The target is bacterial methylglyoxal synthase.

Target sequence: MKIALIAHDKKKDLIIEFSKLHEAYLKTHQLYATGTTGKKIMEHTNLSVNLKKSGPLGGDQEIGSMIANGKIDMVIFFRDPLTAQPHEPDVSALLRLCDVYNIPLATNPKAAELFLGELKSK

Starting binder sequence: SNLSPEEIAREALKIARAYSSGEISFEEFVRNMSRFYERFEIYNDWARFLLFITVLAYKKGLISDREFLRDAKNIIRYARQ

Every structure and binding outcome here is computed, not measured.

The first variant edits the starting binder, our baseline, with Phe26→Glu/Leu56→Ile/Ala57→Glu. Binder Phe26 rests on target Ser65 and Ala68, Leu56 on target Gly64, Ala68 and Leu97, and Ala57 on target Ala93. The predicted effect is strongly negative. No reliable pose emerges, perhaps because two new carboxylates face a largely nonpolar surface.

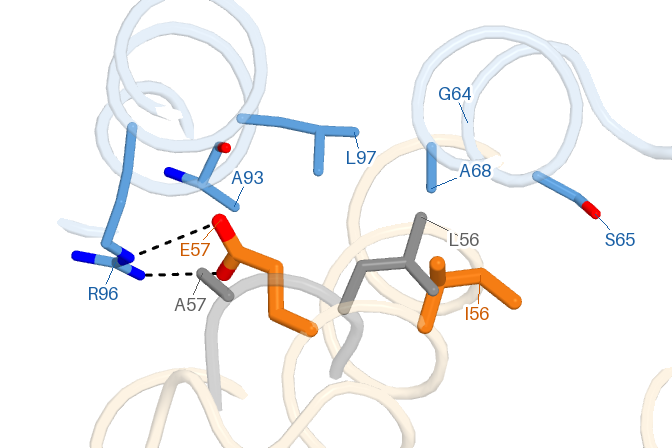
Ala57→Glu and Leu56→Ile near target Gly64, Ala68, Ala93 and Leu97, with old side chains gray, new ones orange and target residues blue. Dashes in these pictures mark polar contacts in a single prediction; the description keeps to bonds found in a majority of the models.

Phe49→Leu/Leu56→Phe/Arg70→Gln alters Leu56 again, along with Arg70, which forms a salt bridge to target Asp90, and Phe49, which sits in a pocket lined by target Ile6, Thr34, Asp60, Ile63, Phe77 and Leu94. This variant ranks far worse. Its placement is uncertain; leucine may underfill the pocket, though any of the edits could contribute.

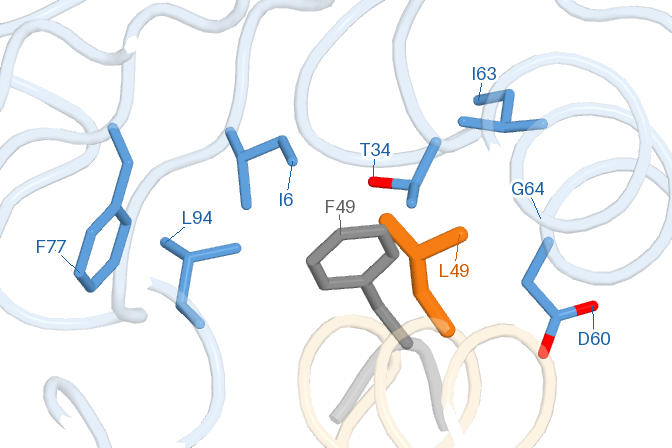
Phe49→Leu among target Ile6, Ile63, Phe77 and Leu94.

In Arg48→Leu/Arg77→Gly, the first arginine pairs with target Asp60 and the second hydrogen-bonds to target His87. The variant is expected to be a weaker binder. It has no dependable pose, and plausibly suffers from losing the charge pair or from glycine loosening a helix.

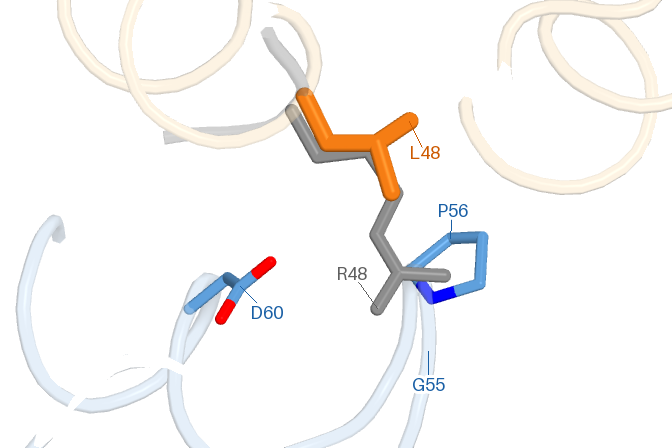
Arg48→Leu beside target Pro56 and Asp60.

Tyr37→Met/Tyr78→Trp replaces a ring lying against target Gln61 and another that touches target Pro89 and hydrogen-bonds to His8 and Asp9. It ranks worse. The model cannot place it with confidence, possibly because tryptophan is bulkier and lacks the hydroxyl of Tyr78.

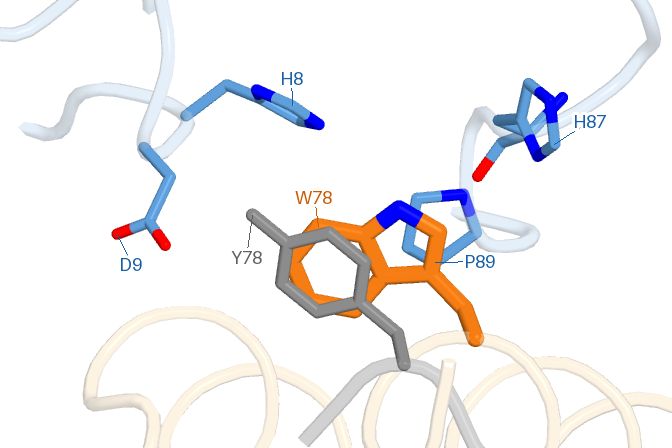
Tyr78→Trp near target His8, Asp9 and Pro89.

Next comes Asn44→Asp/Phe52→Tyr/Arg70→Leu. Asn44 hydrogen-bonds to target Asp9, Phe52 covers target Gln61 and Gly64, and Arg70 pairs with target Asp90. Predicted binding is much weaker, with no trustworthy pose. Adding an acid beside one target aspartate and removing a base beside another may both be costly.

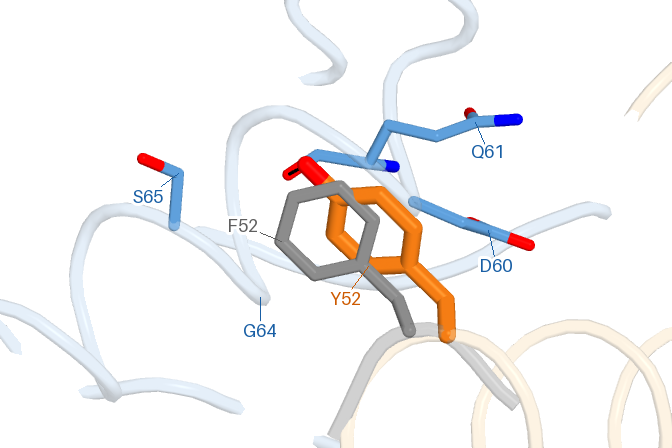
Phe52→Tyr near target Gln61 and Gly64.

Trp46→Asp removes a large ring that contacts target Ala7, His8, Phe77, Arg79 and Val91. The ranking is essentially unchanged, and the baseline stays. The binder shifts, and Asp46, though close to target Asp9, hydrogen-bonds to Thr34 and takes over the salt bridge to Lys12 from binder Asp45. These polar contacts may offset the lost packing.

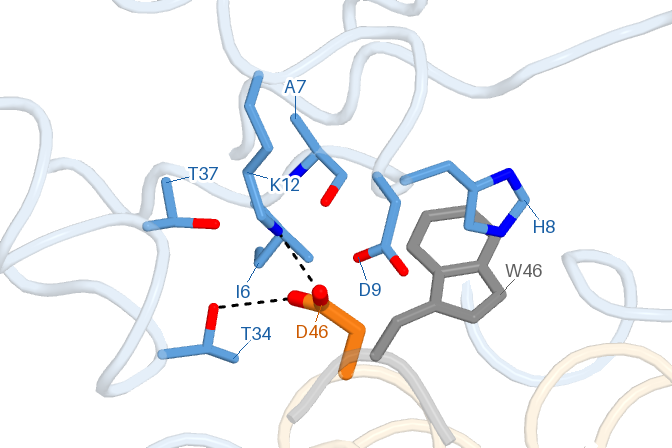
Trp46→Asp near target Asp9, Lys12 and Thr34.

Asn74→Ser shortens a side chain resting on target His87. The predicted effect is neutral, so the edit is not kept. Serine hydrogen-bonds to the backbone of target Glu88, apparently an even trade.

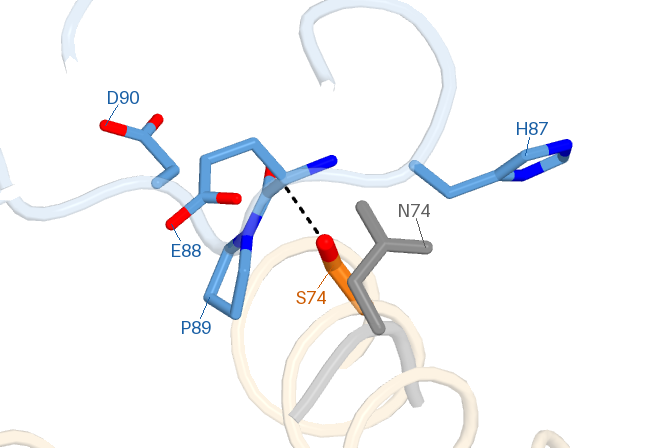
Asn74→Ser beside target His87 and Glu88.

Asn44→Asp/Asp45→Met changes the partner of target Asp9 and its neighbor, Asp45, which pairs with target Lys12 and hydrogen-bonds to Thr34 and Thr37. The predicted effect is negative. No convincing pose is found; methionine probably suits this polar site poorly, and Asp44 may repel target Asp9.

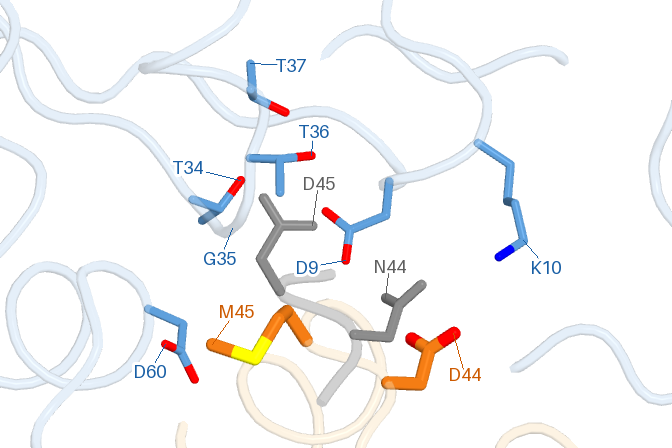
Asp45→Met and Asn44→Asp near target Asp9, Thr34 and Thr37.

Asp45→Leu/Leu56→Val/Ile63→Phe edits the same aspartate, the leucine over target Gly64 and Ala68, and an isoleucine that only grazes target Arg96. The variant is predicted to bind more weakly. Its pose is unresolved, but the result again suggests that position 45 needs a polar group.

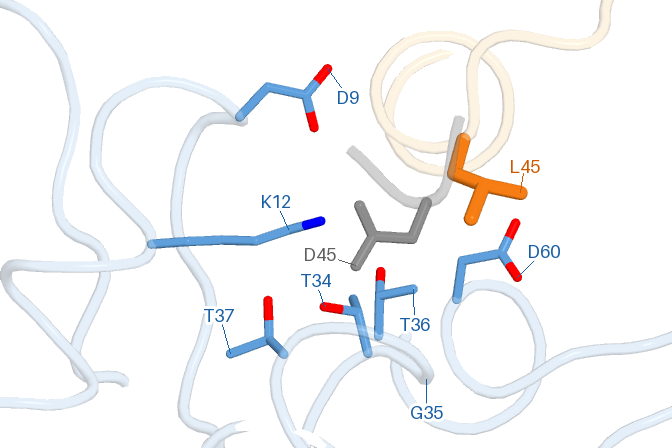
Asp45→Leu near target Lys12, Thr34, Thr36 and Thr37.

Ile53→Gln/Leu56→Arg replaces two side chains that share target Leu97, with Ile53 also touching target Ala93 and Leu94. It ranks far worse and cannot be placed reliably. Burying an amide and a charge against these nonpolar residues likely costs water contacts that the target cannot replace.

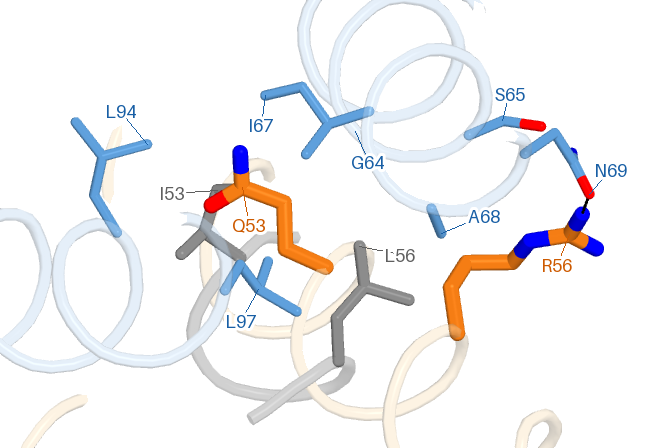
Ile53→Gln and Leu56→Arg near target Gly64, Ala68, Leu94 and Leu97.

In Val30→Ala/Asp71→Ile, the valine touches target Leu57 and the aspartate lies close to target Asp90. This variant is predicted to bind more tightly and becomes the baseline. Ile71 now packs against target Asp90, and the backbone of Ala30 hydrogen-bonds to target Gln61, although binder Asp45 loses its hold on target Lys12 and Thr34. Relief of charge repulsion is a likely reason, but neither edit is tested alone.

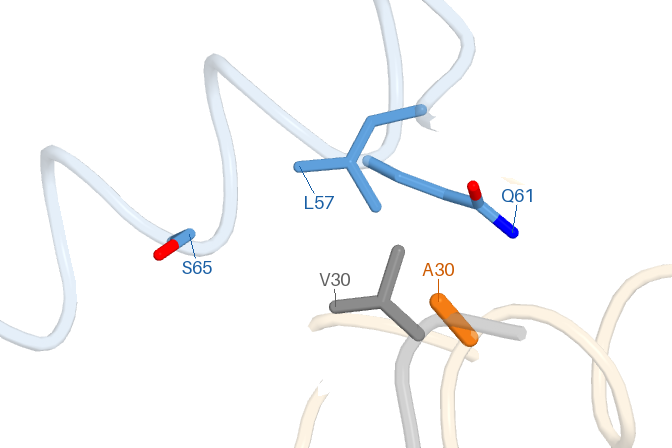
Val30→Ala near target Leu57 and Gln61.

Asp45→Pro/Ile53→His acts on this new baseline, where Asp45 hydrogen-bonds to target Thr36 and Ile53 contacts target Gly64, Ile67 and Leu97. A much weaker binder is expected. With no firm pose, one can only infer that proline forfeits the hydrogen bond and histidine is too polar or bulky for its patch.

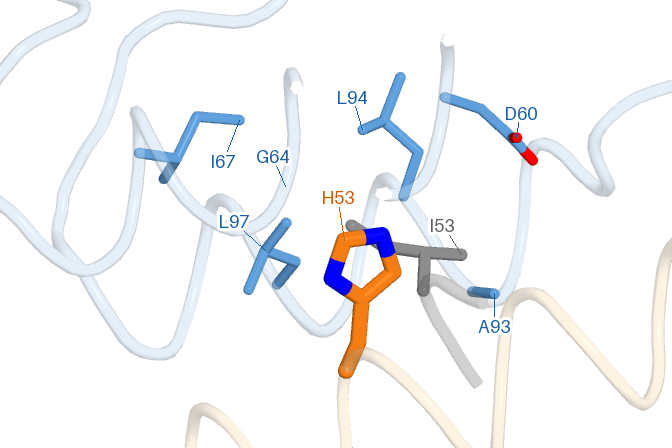
Ile53→His among target Gly64, Ile67 and Leu97.

Ser34→Asn/Phe49→His/Ile53→Val changes a serine that brushes target Gln61, the phenylalanine against target Ile6, Ile63 and Leu94, and the isoleucine on target Leu97. The predicted effect is strongly negative, and the pose is uncertain. Histidine, a polar ring in a mostly hydrophobic pocket, is the likeliest cause.

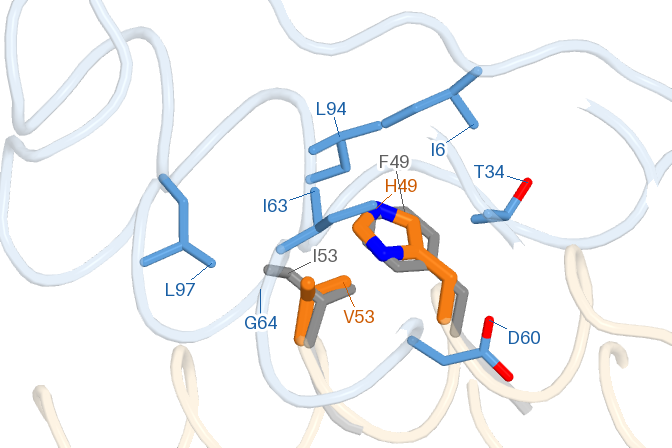
Phe49→His and Ile53→Val near target Ile6, Ile63, Leu94 and Leu97.

Trp46→Asp returns, now in a baseline where the tryptophan touches target His8, Phe77 and Pro89. It ranks far better and is carried forward. Asp46 still contacts target His8 and Phe77 and hydrogen-bonds to the backbone of Asp9, despite their like charges. Binder Leu50 gains target Phe77 and Leu94, and Ile53 gains target Ala93, so removing the ring may let this helix seat more snugly. The same edit was neutral earlier, which shows that its value depends on the surrounding sequence.

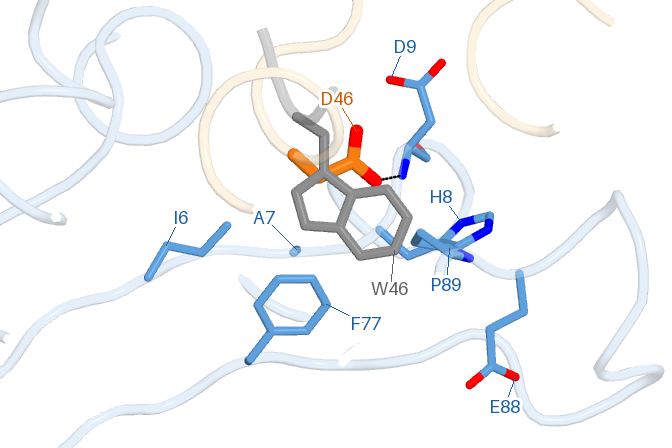
Trp46→Asp near target His8, Asp9, Phe77 and Pro89.

Arg48→His/Phe49→Ala/Leu56→Lys replaces the arginine against target Asp60, the pocket phenylalanine, and the leucine on target Gly64 and Ala68. Binding is predicted to be far weaker. No credible pose remains, as might follow from emptying the pocket and putting a charge on a nonpolar surface.

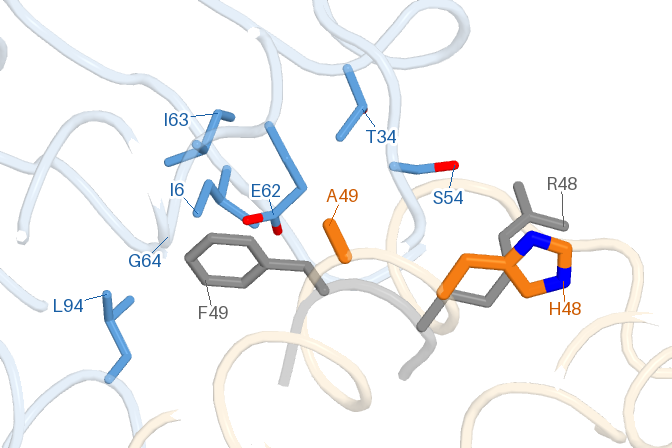
Phe49→Ala and Arg48→His near target Ile6, Ile63 and Leu94.

In Ser34→Asn/Ile53→Val/Asn74→Ser, Ser34 now hydrogen-bonds to target Gln61, Ile53 spans target Gly64, Ile67, Ala93, Leu94 and Leu97, and Asn74 touches target Pro89 and the backbone of Asp90. The variant is expected to be a stronger binder and becomes the baseline. Asn34 and Ser74 preserve the hydrogen bonds, while Val53 keeps to target Ala93, Leu94 and Leu97. The contacts do not clearly explain the gain. Since Asn34 and Val53 are tolerated here, suspicion for their earlier poor showing falls further on His49.

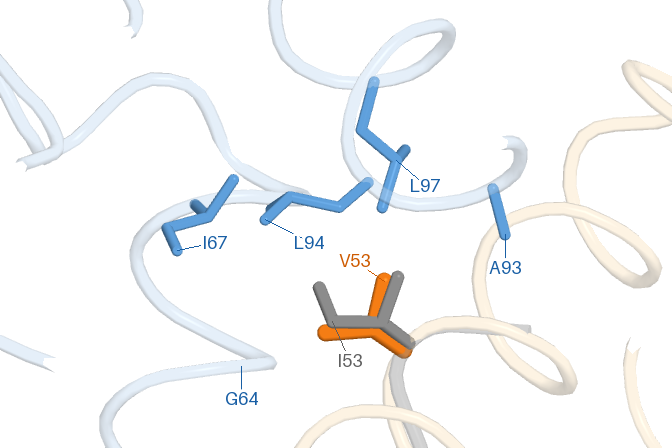
Ile53→Val near target Ala93, Leu94 and Leu97.

Tyr37→Trp/Asn44→Lys edits a tyrosine that no longer has a steady contact and the asparagine bonded to target Asp9. It ranks about level and is not kept. Trp37 reaches target Gln61 and Lys44 forms a salt bridge to target Asp9, but binder Ala30 loses its hydrogen bond to Gln61, so the changes may cancel.

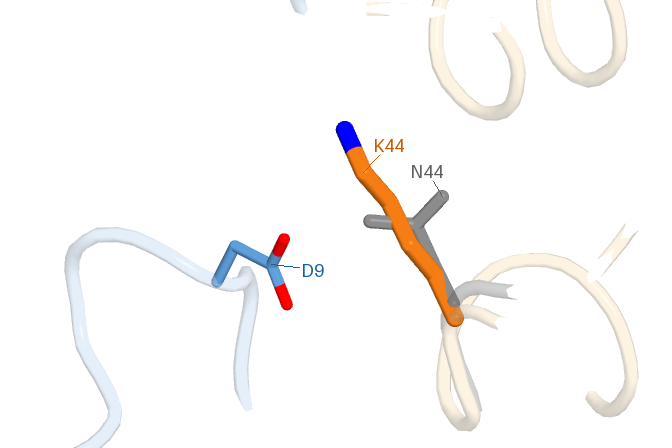
Asn44→Lys beside target Asp9.

Phe49→Met/Lys60→Gly changes the pocket residue and a lysine that lies on target Leu97 and hydrogen-bonds to Tyr101 and the backbone of Ala68. The predicted effect is negative. Met49 stays in the pocket but misses target Ile63, Ile67, Phe77 and Leu94, and Gly60 makes no lasting contact. Either loss could account for the decline.

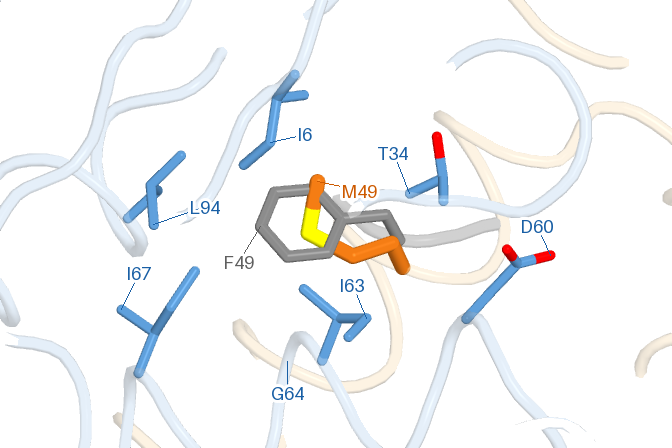
Phe49→Met among target Ile6, Ile63, Ile67 and Leu94.

Arg77→Glu reverses the charge of a side chain resting on target Pro86. Predicted binding hardly changes, and the baseline stands. Glutamate only skims the proline, suggesting that this peripheral contact matters little.

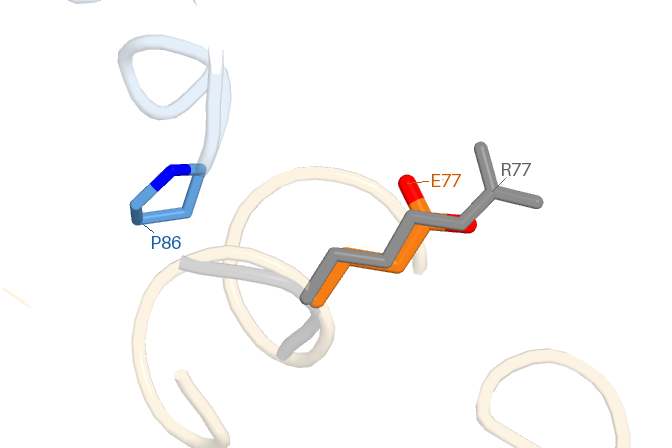
Arg77→Glu beside target Pro86.

The best design carries Val30→Ala/Ser34→Asn/Trp46→Asp/Ile53→Val/Asp71→Ile/Asn74→Ser. It ranks far better than the start, and its interface is modelled with confidence.

Final binder sequence: SNLSPEEIAREALKIARAYSSGEISFEEFARNMNRFYERFEIYNDDARFLLFVTVLAYKKGLISDREFLRIAKSIIRYARQ

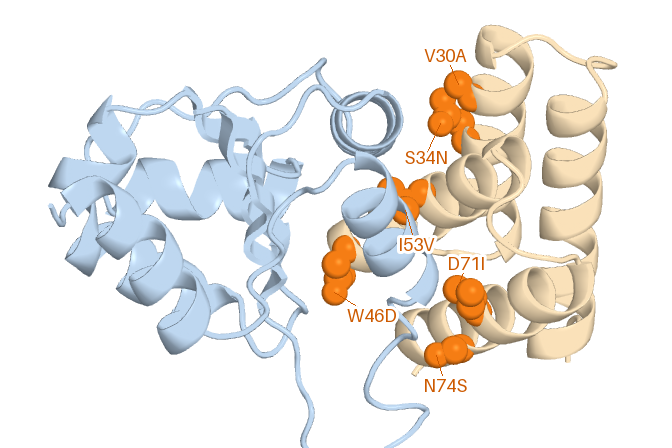
The whole final complex, with the target pale blue, the binder pale orange and side chains that differ from the start as orange spheres.

The predictions favor a binder with a hydrophobic central helix. Phe49 fills the pocket formed by target Ile6, Ile63, Phe77 and Leu94, while Leu50, Val53, Leu56 and Ala57 cover the surface around target Ala68, Ala93 and Leu97. Every variant that replaces Phe49 or Leu56, or makes position 53 polar, ranks worse, although each also carries other edits.

Around this core, the models favor polar partners: Asp45 for target Lys12 and the nearby threonines, Asn44 and Tyr78 for target Asp9, Lys60 for target Tyr101, Glu67 for target Arg96, and Arg70 for target Asp90. Small aspartate is preferred to tryptophan at binder position 46 once Ala30 and Ile71 are present, while position 77 accepts either charge. The predictions argue against a smaller or polar residue at 49, charges on the hydrophobic face, nonpolar residues at 45 and, more tentatively, an acid at 71 facing target Asp90.